Client: The target is ribosomal silencing factor RsfS: MRDLAVAALEDAKGQDIQVIDLADRSSFADYMIIVSGTSTRQVKAMSDRLIDNVRAHGIRPLGVEGAREAEWILVDLADVVVHLMLPQTRAFYNLEKLWAAPPASRSLRA

The starting antibody Fv, numbered sequentially along each chain, is: VH: EVQLVESGGGLVQPGGSLRLSCAASGYRFSFYDIHWVRQAPGKGLEWIGGIALSFGYTIFSPKFKGRFTISADTSKNTAYLQMNSLRAEDTAVYYCARAFPLQPFDYWGQGTLVTVSS VL: DIQMTQSPSSLSASVGDRVTITCRASSSDISDKFHWYQQKPGKAPKLLIYSTDTLQSGVPSRFSGSRSGTDFTLTISSLQPEDFATYYCQQLDSSSRVRTFGQGTKVEIK

Backbone model:
Amino acid sequence: MRDLAVAALEDAKGQDIQVIDLADRSSFADYMIIVSGTSTRQVKAMSDRLIDNVRAHGIRPLGVEGAREAEWILVDLADVVVHLMLPQTRAFYNLEKLWAAPPASRSLRA
Amino acid sequence: EVQLVESGGGLVQPGGSLRLSCAASGYRFSFYDIHWVRQAPGKGLEWIGGIALSFGYTIFSPKFKGRFTISADTSKNTAYLQMNSLRAEDTAVYYCARAFPLQPFDYWGQGTLVTVSS
Amino acid sequence: DIQMTQSPSSLSASVGDRVTITCRASSSDISDKFHWYQQKPGKAPKLLIYSTDTLQSGVPSRFSGSRSGTDFTLTISSLQPEDFATYYCQQLDSSSRVRTFGQGTKVEIK
Repeated sequence: MRDLAVAALEDAKGQDIQVIDLADRSSFADYMIIVSGTSTRQVKAMSDRLIDNVRAHGIRPLGVEGAREAEWILVDLADVVVHLMLPQTRAFYNLEKLWAAPPASRSLRA
Repeated sequence: EVQLVESGGGLVQPGGSLRLSCAASGYRFSFYDIHWVRQAPGKGLEWIGGIALSFGYTIFSPKFKGRFTISADTSKNTAYLQMNSLRAEDTAVYYCARAFPLQPFDYWGQGTLVTVSS
Repeated sequence: DIQMTQSPSSLSASVGDRVTITCRASSSDISDKFHWYQQKPGKAPKLLIYSTDTLQSGVPSRFSGSRSGTDFTLTISSLQPEDFATYYCQQLDSSSRVRTFGQGTKVEIK
């Protein structure tokens, strides 16, 4: 799922794609993907392409939010959650800082 | 089905405290904001504040900052409104409502009545 | 500091009438993040219109929203008996995330 979503976003010309491993914070998903679009139109188009791509692989999203205004769209793919945002919205809310695990998120290697 | 259910309302004396709960179901709780809105008898809607679970912060109407706190327990899909130093003017029906960030309140609970009276 | 002045505070109208409710914002910097809610006696509010002019799913097409400068308008083109309710506007200031409700307009059927 993660790789399929990233490929779809890259194909849709998504900017600054960041994948966050949520394993240590795993109450709701395994991965969070954050991507920027240059306009609300591109954000919407990326969302539509992502949804079409996962459906073509037999997967139905659990939810899609924010698609009407497209300043920030969430696509819930269960184990993967995708946030598609305008750059200023992304910078203001800074989900990467909140959810990103440091490289040492593996506190024990035993 | 998205559902929000408030609880914890009741009669309380002035100066008392009360914690309201908003139990959410039918959606991925952590991706949405939960807001609290109150309505005094015969009066309009008044926004209290909200908790942005995706961002990990609370925001309040300037009027309510200080006496009220908002929290959540994501393991129970529940948001809370802690009210302290209650006054008669805090008598109202208290609603919780869901919103995707920067979006309107698309689902509301049924409300829970808080009465502050001696 | 954005204030919402909703008018009228109440009105009486007959079934079939065109009803117009206005919210005026105190600042010209208001975004299109402006919403309308309907509340029937003893019930929770219900979202009618969001982002100025977009109908929520399941809302009859007789409801519409519009904007002129700092004036936001809810229109009911042909009032029905089930439209007896109180209507509230709401503005979201996306920079502060503060939400403000208008004082409400009670619509009574003659």

Consultant: Every structure and outcome here comes from computational prediction, with nothing measured in a lab.

Client: Would light-chain R97K count as an affinity-maturing mutation?

Consultant: No, predicted affinity stays flat, and the baseline stands. In CDR-L3, R97 rests against target F92 and Y93. Lysine keeps the positive charge, but this design has no reliable modelled pose, so its contacts are unknown.

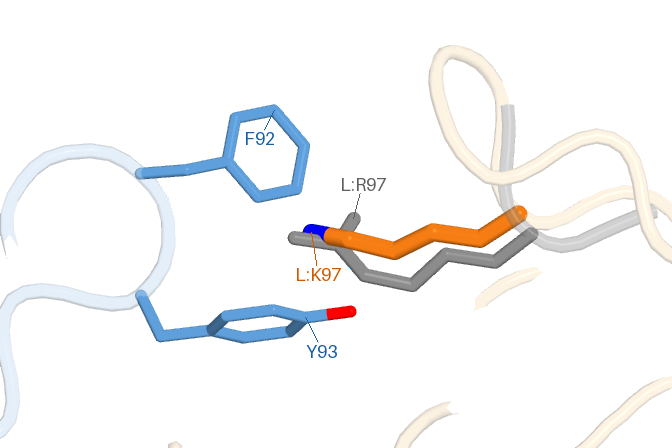
Light-chain R97K near target F92 and Y93, with the old side chain gray, the new one orange and target residues blue. Dashes in these pictures mark polar contacts in a single prediction; the discussion ignores those that don't recur across predictions.

Client: Does the light-chain Y50F design bind more tightly than the baseline?

Consultant: No, predicted binding is essentially unchanged, so Y50 stays. This framework tyrosine lies against target R68. Phenylalanine removes only the hydroxyl, but the pose is too uncertain to say whether the contact survives.

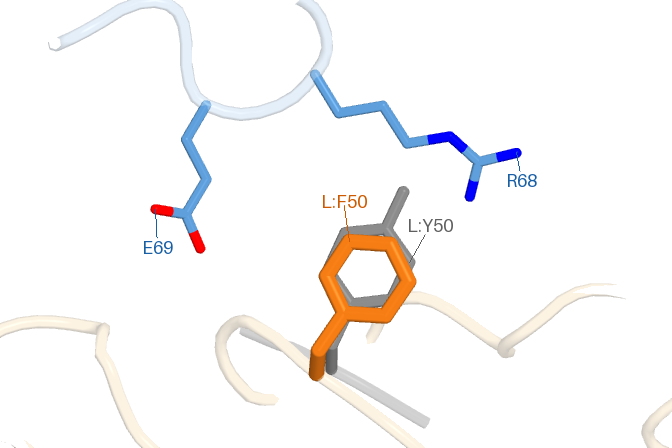
Light-chain Y50F beside target R68 and E69.

Client: Is heavy-chain F55V bad news for binding?

Consultant: No, the prediction is very good news, and this design becomes the baseline. In CDR-H2, F55 touches target W72, Y93 and L95. Valine keeps the latter two, while heavy-chain L102 gains contact with target E71. A smaller hydrophobic group may let the loops settle more closely.

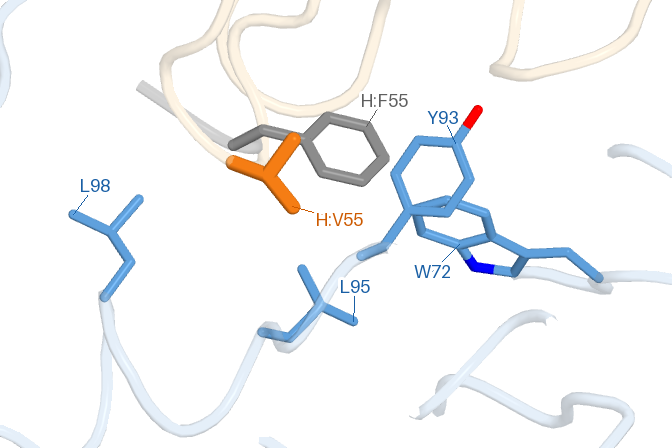
Heavy-chain F55V among target W72, Y93, L95 and L98.

Client: Evaluate the effect of light-chain R97Y on affinity.

Consultant: Predicted affinity falls sharply, so R97 stays. In the current baseline, arginine hydrogen-bonds to target Y93; tyrosine instead leans on target F92. A neutral ring seems a poor substitute for a long, flexible, positive side chain here.

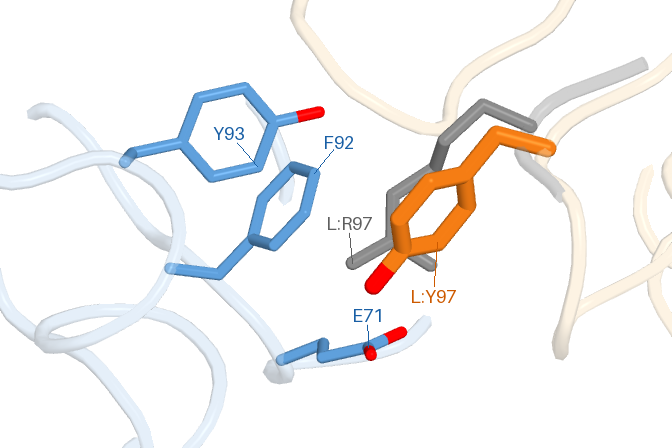
Light-chain R97Y with target E71, F92 and Y93.

Client: Would heavy-chain A52N mature affinity?

Consultant: Yes, predicted affinity improves, making this the new baseline. Alanine in CDR-H2 has no consistent target contact, whereas asparagine reaches target Y93, plausibly filling a gap. Light-chain S51 also gains a backbone hydrogen bond to target R68, although heavy-chain L102 leaves target Y93 and light-chain T54 stops packing against target R68.

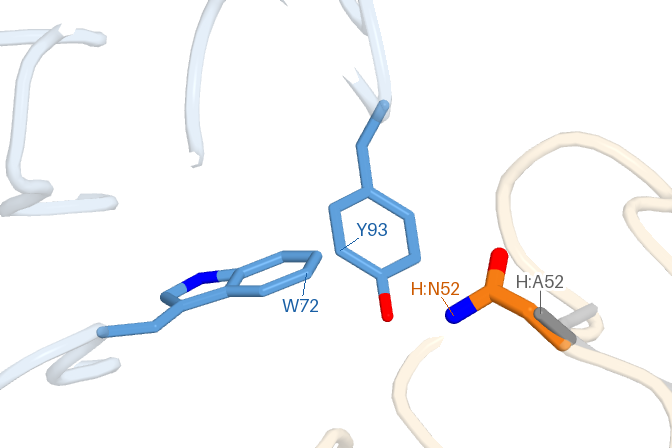
Heavy-chain A52N near target W72 and Y93.

Client: Does light-chain R97P give tighter binding?

Consultant: No, predicted binding is much weaker, and the mutation is dropped. Proline touches target F92 as arginine does, but heavy-chain L102 loses target E71, and light-chain S51 loses its backbone bond to target R68. As with tyrosine, losing charge and flexibility may be the cost.

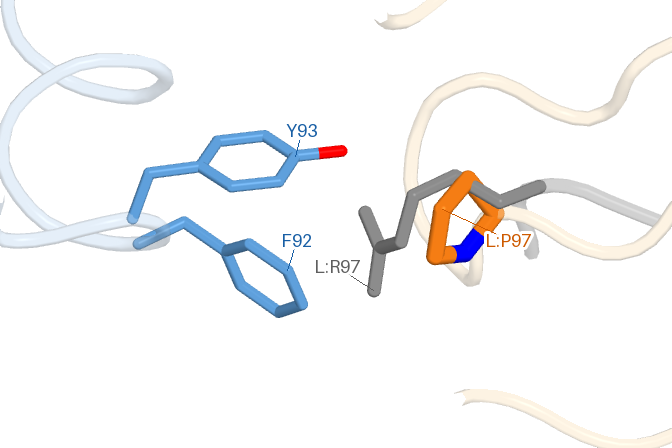
Light-chain R97P beside target F92 and Y93.

Client: Is heavy-chain Y57E bad news?

Consultant: Yes, predicted binding weakens, so Y57 stays. This CDR-H2 ring sits against target F92, while glutamate finds no lasting partner. A charged group probably suits that aromatic surface poorly. A new backbone hydrogen bond from heavy-chain I70 to the target's terminal A110 does not compensate.

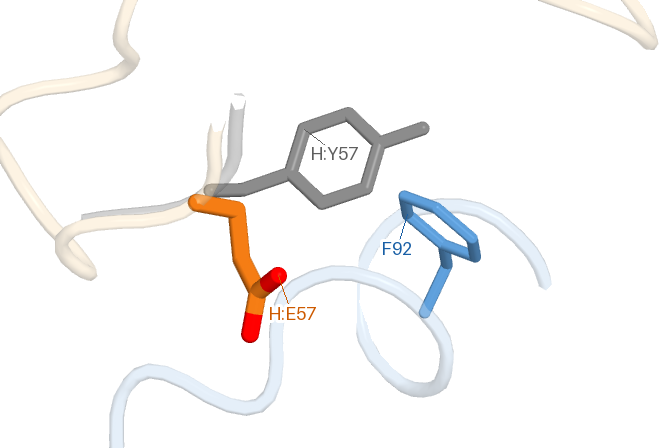
Heavy-chain Y57E near target F92.

Client: How does heavy-chain P101Y affect affinity?

Consultant: Predicted affinity drops steeply, and proline is retained. In CDR-H3, P101 rests on target W72. Tyrosine adds target E71, T89 and Y93, but heavy-chain L102 loses target E71, and light-chain S51 loses its backbone bond to target R68 and its packing on E69. The bulky ring may displace its neighbors or alter a loop shape that proline holds.

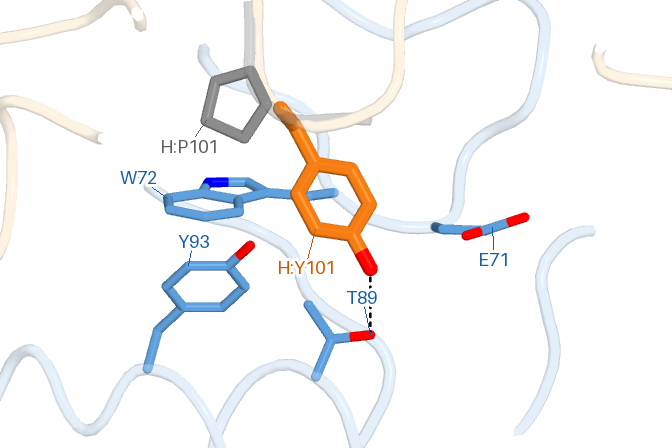
Heavy-chain P101Y among target E71, W72, T89 and Y93.

Client: Is light-chain D32G an affinity-maturing mutation?

Consultant: No, computed affinity stays level, and the baseline is unchanged. This CDR-L1 aspartate only grazes target E69, and glycine makes no regular contact. Light-chain R97 gains packing and a hydrogen bond with target Y93, while light-chain K33 loses its salt bridge to target E69. Those changes may offset each other.

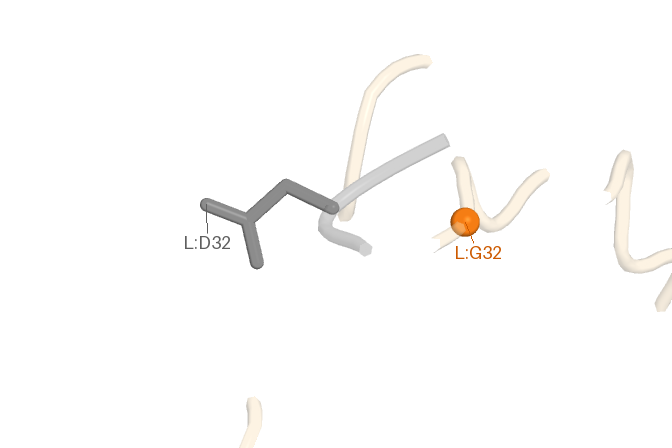
Light-chain D32G, with the old binder overlaid on the new pose and no target residue close enough to draw.

Client: Does the light-chain K33V design bind more tightly?

Consultant: No, it is predicted to bind more weakly, so K33 stays. From CDR-L1, lysine forms salt bridges with target E69 and E71. Valine merely brushes E69, and light-chain S51 stops packing there too. This acidic loop appears to need a positive charge with enough reach.

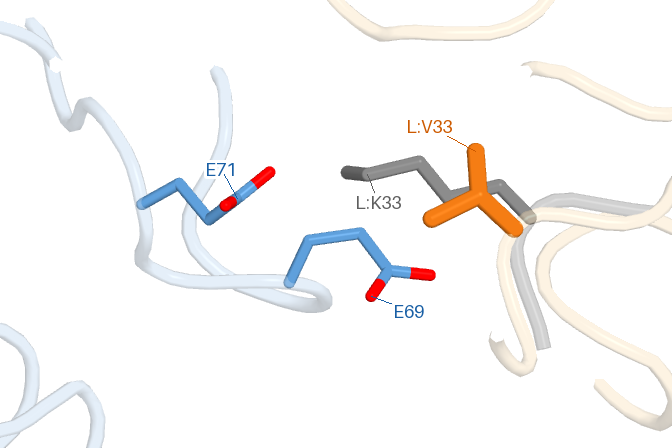
Light-chain K33V facing target E69 and E71.

Client: Is heavy-chain L102V bad news for binding?

Consultant: Yes, very bad news in the prediction, and leucine stays. In CDR-H3, L102 lies against target E71. Valine keeps that contact and adds target Y93, while light-chain R97 gains a salt bridge to target E71. These contacts do not explain the loss.

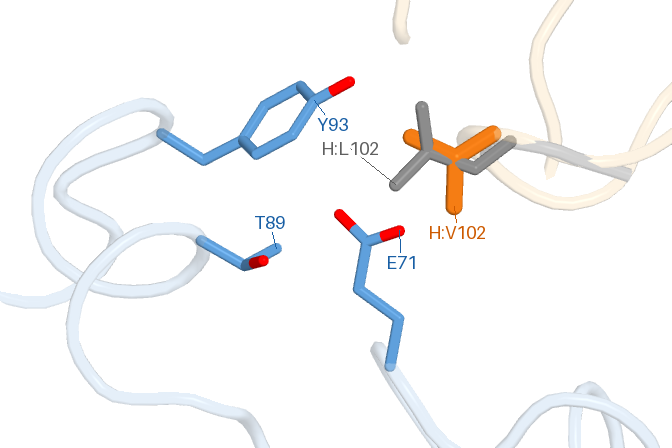
Heavy-chain L102V with target E71, T89 and Y93.

Client: Evaluate heavy-chain R98S.

Consultant: Predicted affinity decreases, so the baseline holds. At the base of CDR-H3, arginine forms a salt bridge with target E65, which short, neutral serine cannot replace. Light-chain S51 also loses contacts with target R68 and E69, suggesting that the bridge helps position the neighboring interface.

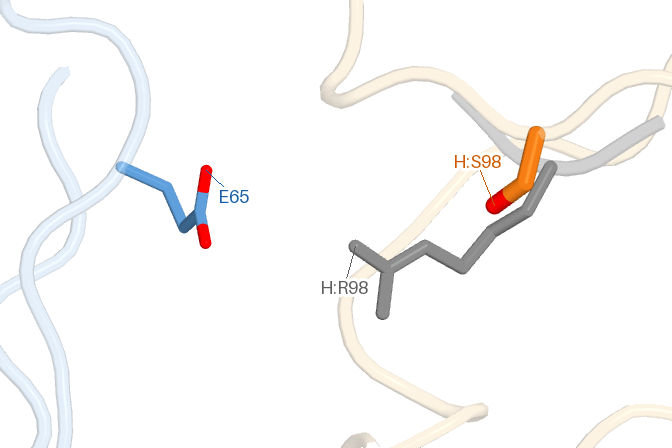
Heavy-chain R98S near target E65.

Client: Would heavy-chain S54T mature affinity?

Consultant: Yes, modelled affinity rises, and this design becomes the baseline. The CDR-H2 serine only skims target L95, L98 and W99. Threonine packs against L95 and makes a backbone hydrogen bond to W99. Its extra methyl group probably fits this hydrophobic patch more snugly.

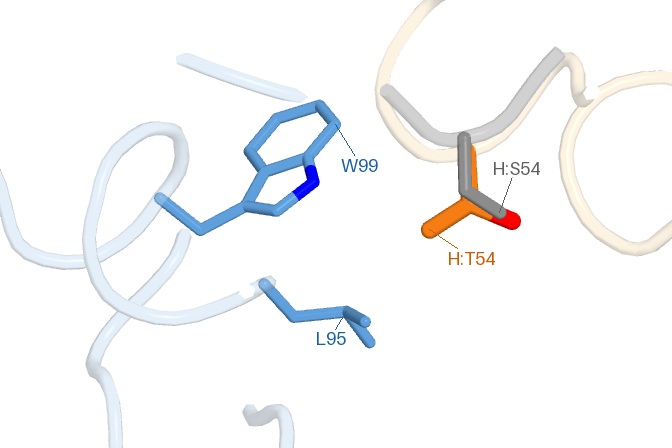
Heavy-chain S54T beside target L95 and W99.

Client: Does heavy-chain R98G tighten binding?

Consultant: No, predicted binding is far weaker, and R98 stays. The salt bridge to target E65 disappears again. Heavy-chain F29 gains target F28, L74 and D76, but heavy-chain R28, F31 and N52 lose packing on target F28, V81 and Y93, respectively. Glycine may compound the lost charge by loosening the loop.

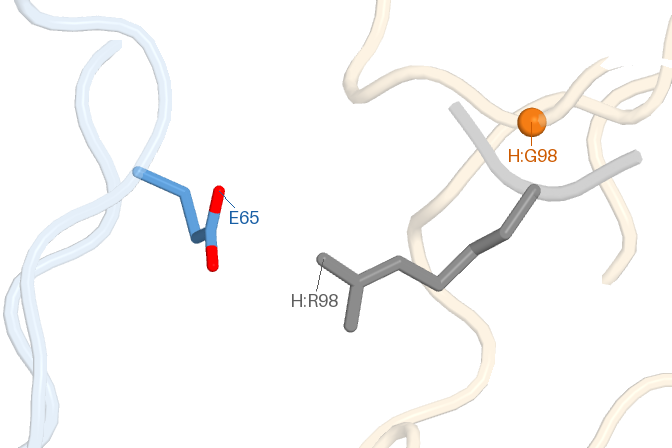
Heavy-chain R98G near target E65.

Client: Is light-chain T54N bad news?

Consultant: No, the prediction is neither good nor bad, so T54 stays. Both residues hydrogen-bond from CDR-L2 to target R68. Asparagine adds packing there, and heavy-chain S30 gains target F28. However, light-chain D53 loses its salt bridge to target R68, and light-chain S51 stops packing on target R68 and E69, perhaps cancelling the gains.

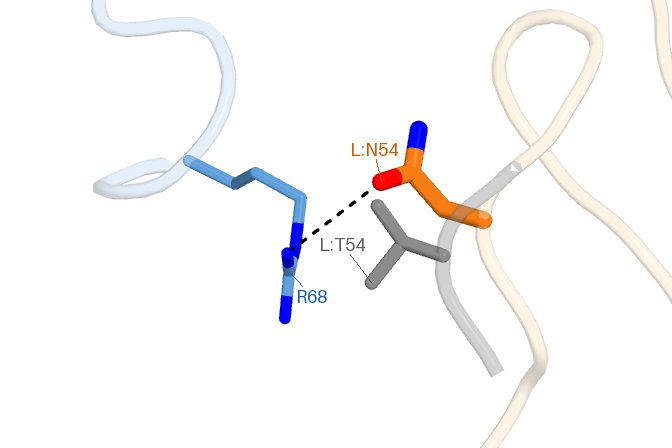
Light-chain T54N beside target R68.

Client: Which design is best overall?

Consultant: The one carrying heavy-chain F55V, A52N and S54T, all in CDR-H2. It has a confidently modelled interface and is predicted to bind far better than the start: VH: EVQLVESGGGLVQPGGSLRLSCAASGYRFSFYDIHWVRQAPGKGLEWIGGINLTVGYTIFSPKFKGRFTISADTSKNTAYLQMNSLRAEDTAVYYCARAFPLQPFDYWGQGTLVTVSS VL: DIQMTQSPSSLSASVGDRVTITCRASSSDISDKFHWYQQKPGKAPKLLIYSTDTLQSGVPSRFSGSRSGTDFTLTISSLQPEDFATYYCQQLDSSSRVRTFGQGTKVEIK

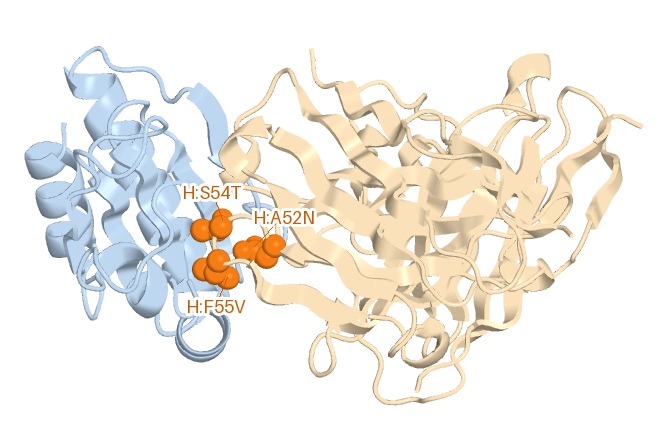
The final complex, with the target pale blue, the binder pale orange and side chains that differ from the start as orange spheres.

Client: What does this target want from a binder?

Consultant: Against target Y93, L95 and W99, the predictions favor compact side chains: heavy-chain N52, T54 and hydrophobic V55. Beside target F92 and Y93, they favor aromatic heavy-chain Y57 and a long, positive residue at light-chain 97, though the evidence for lysine is uncertain.

Target E65, E69 and E71 call for positive partners, supplied by heavy-chain R98 and light-chain K33. Heavy-chain P101 and L102 are best kept against target W72 and E71. Heavy-chain R28, F31, Y32, F100 and Q103 also carry the modelled interface, as do light-chain S51 and D53, but none is varied here.

The predictions argue against stripping those positive charges, putting glutamate at heavy-chain 57, or placing large rings at heavy-chain 55 or 101. Extra contacts alone are a poor guide, since heavy-chain P101Y and L102V both add some and are predicted to bind much more weakly.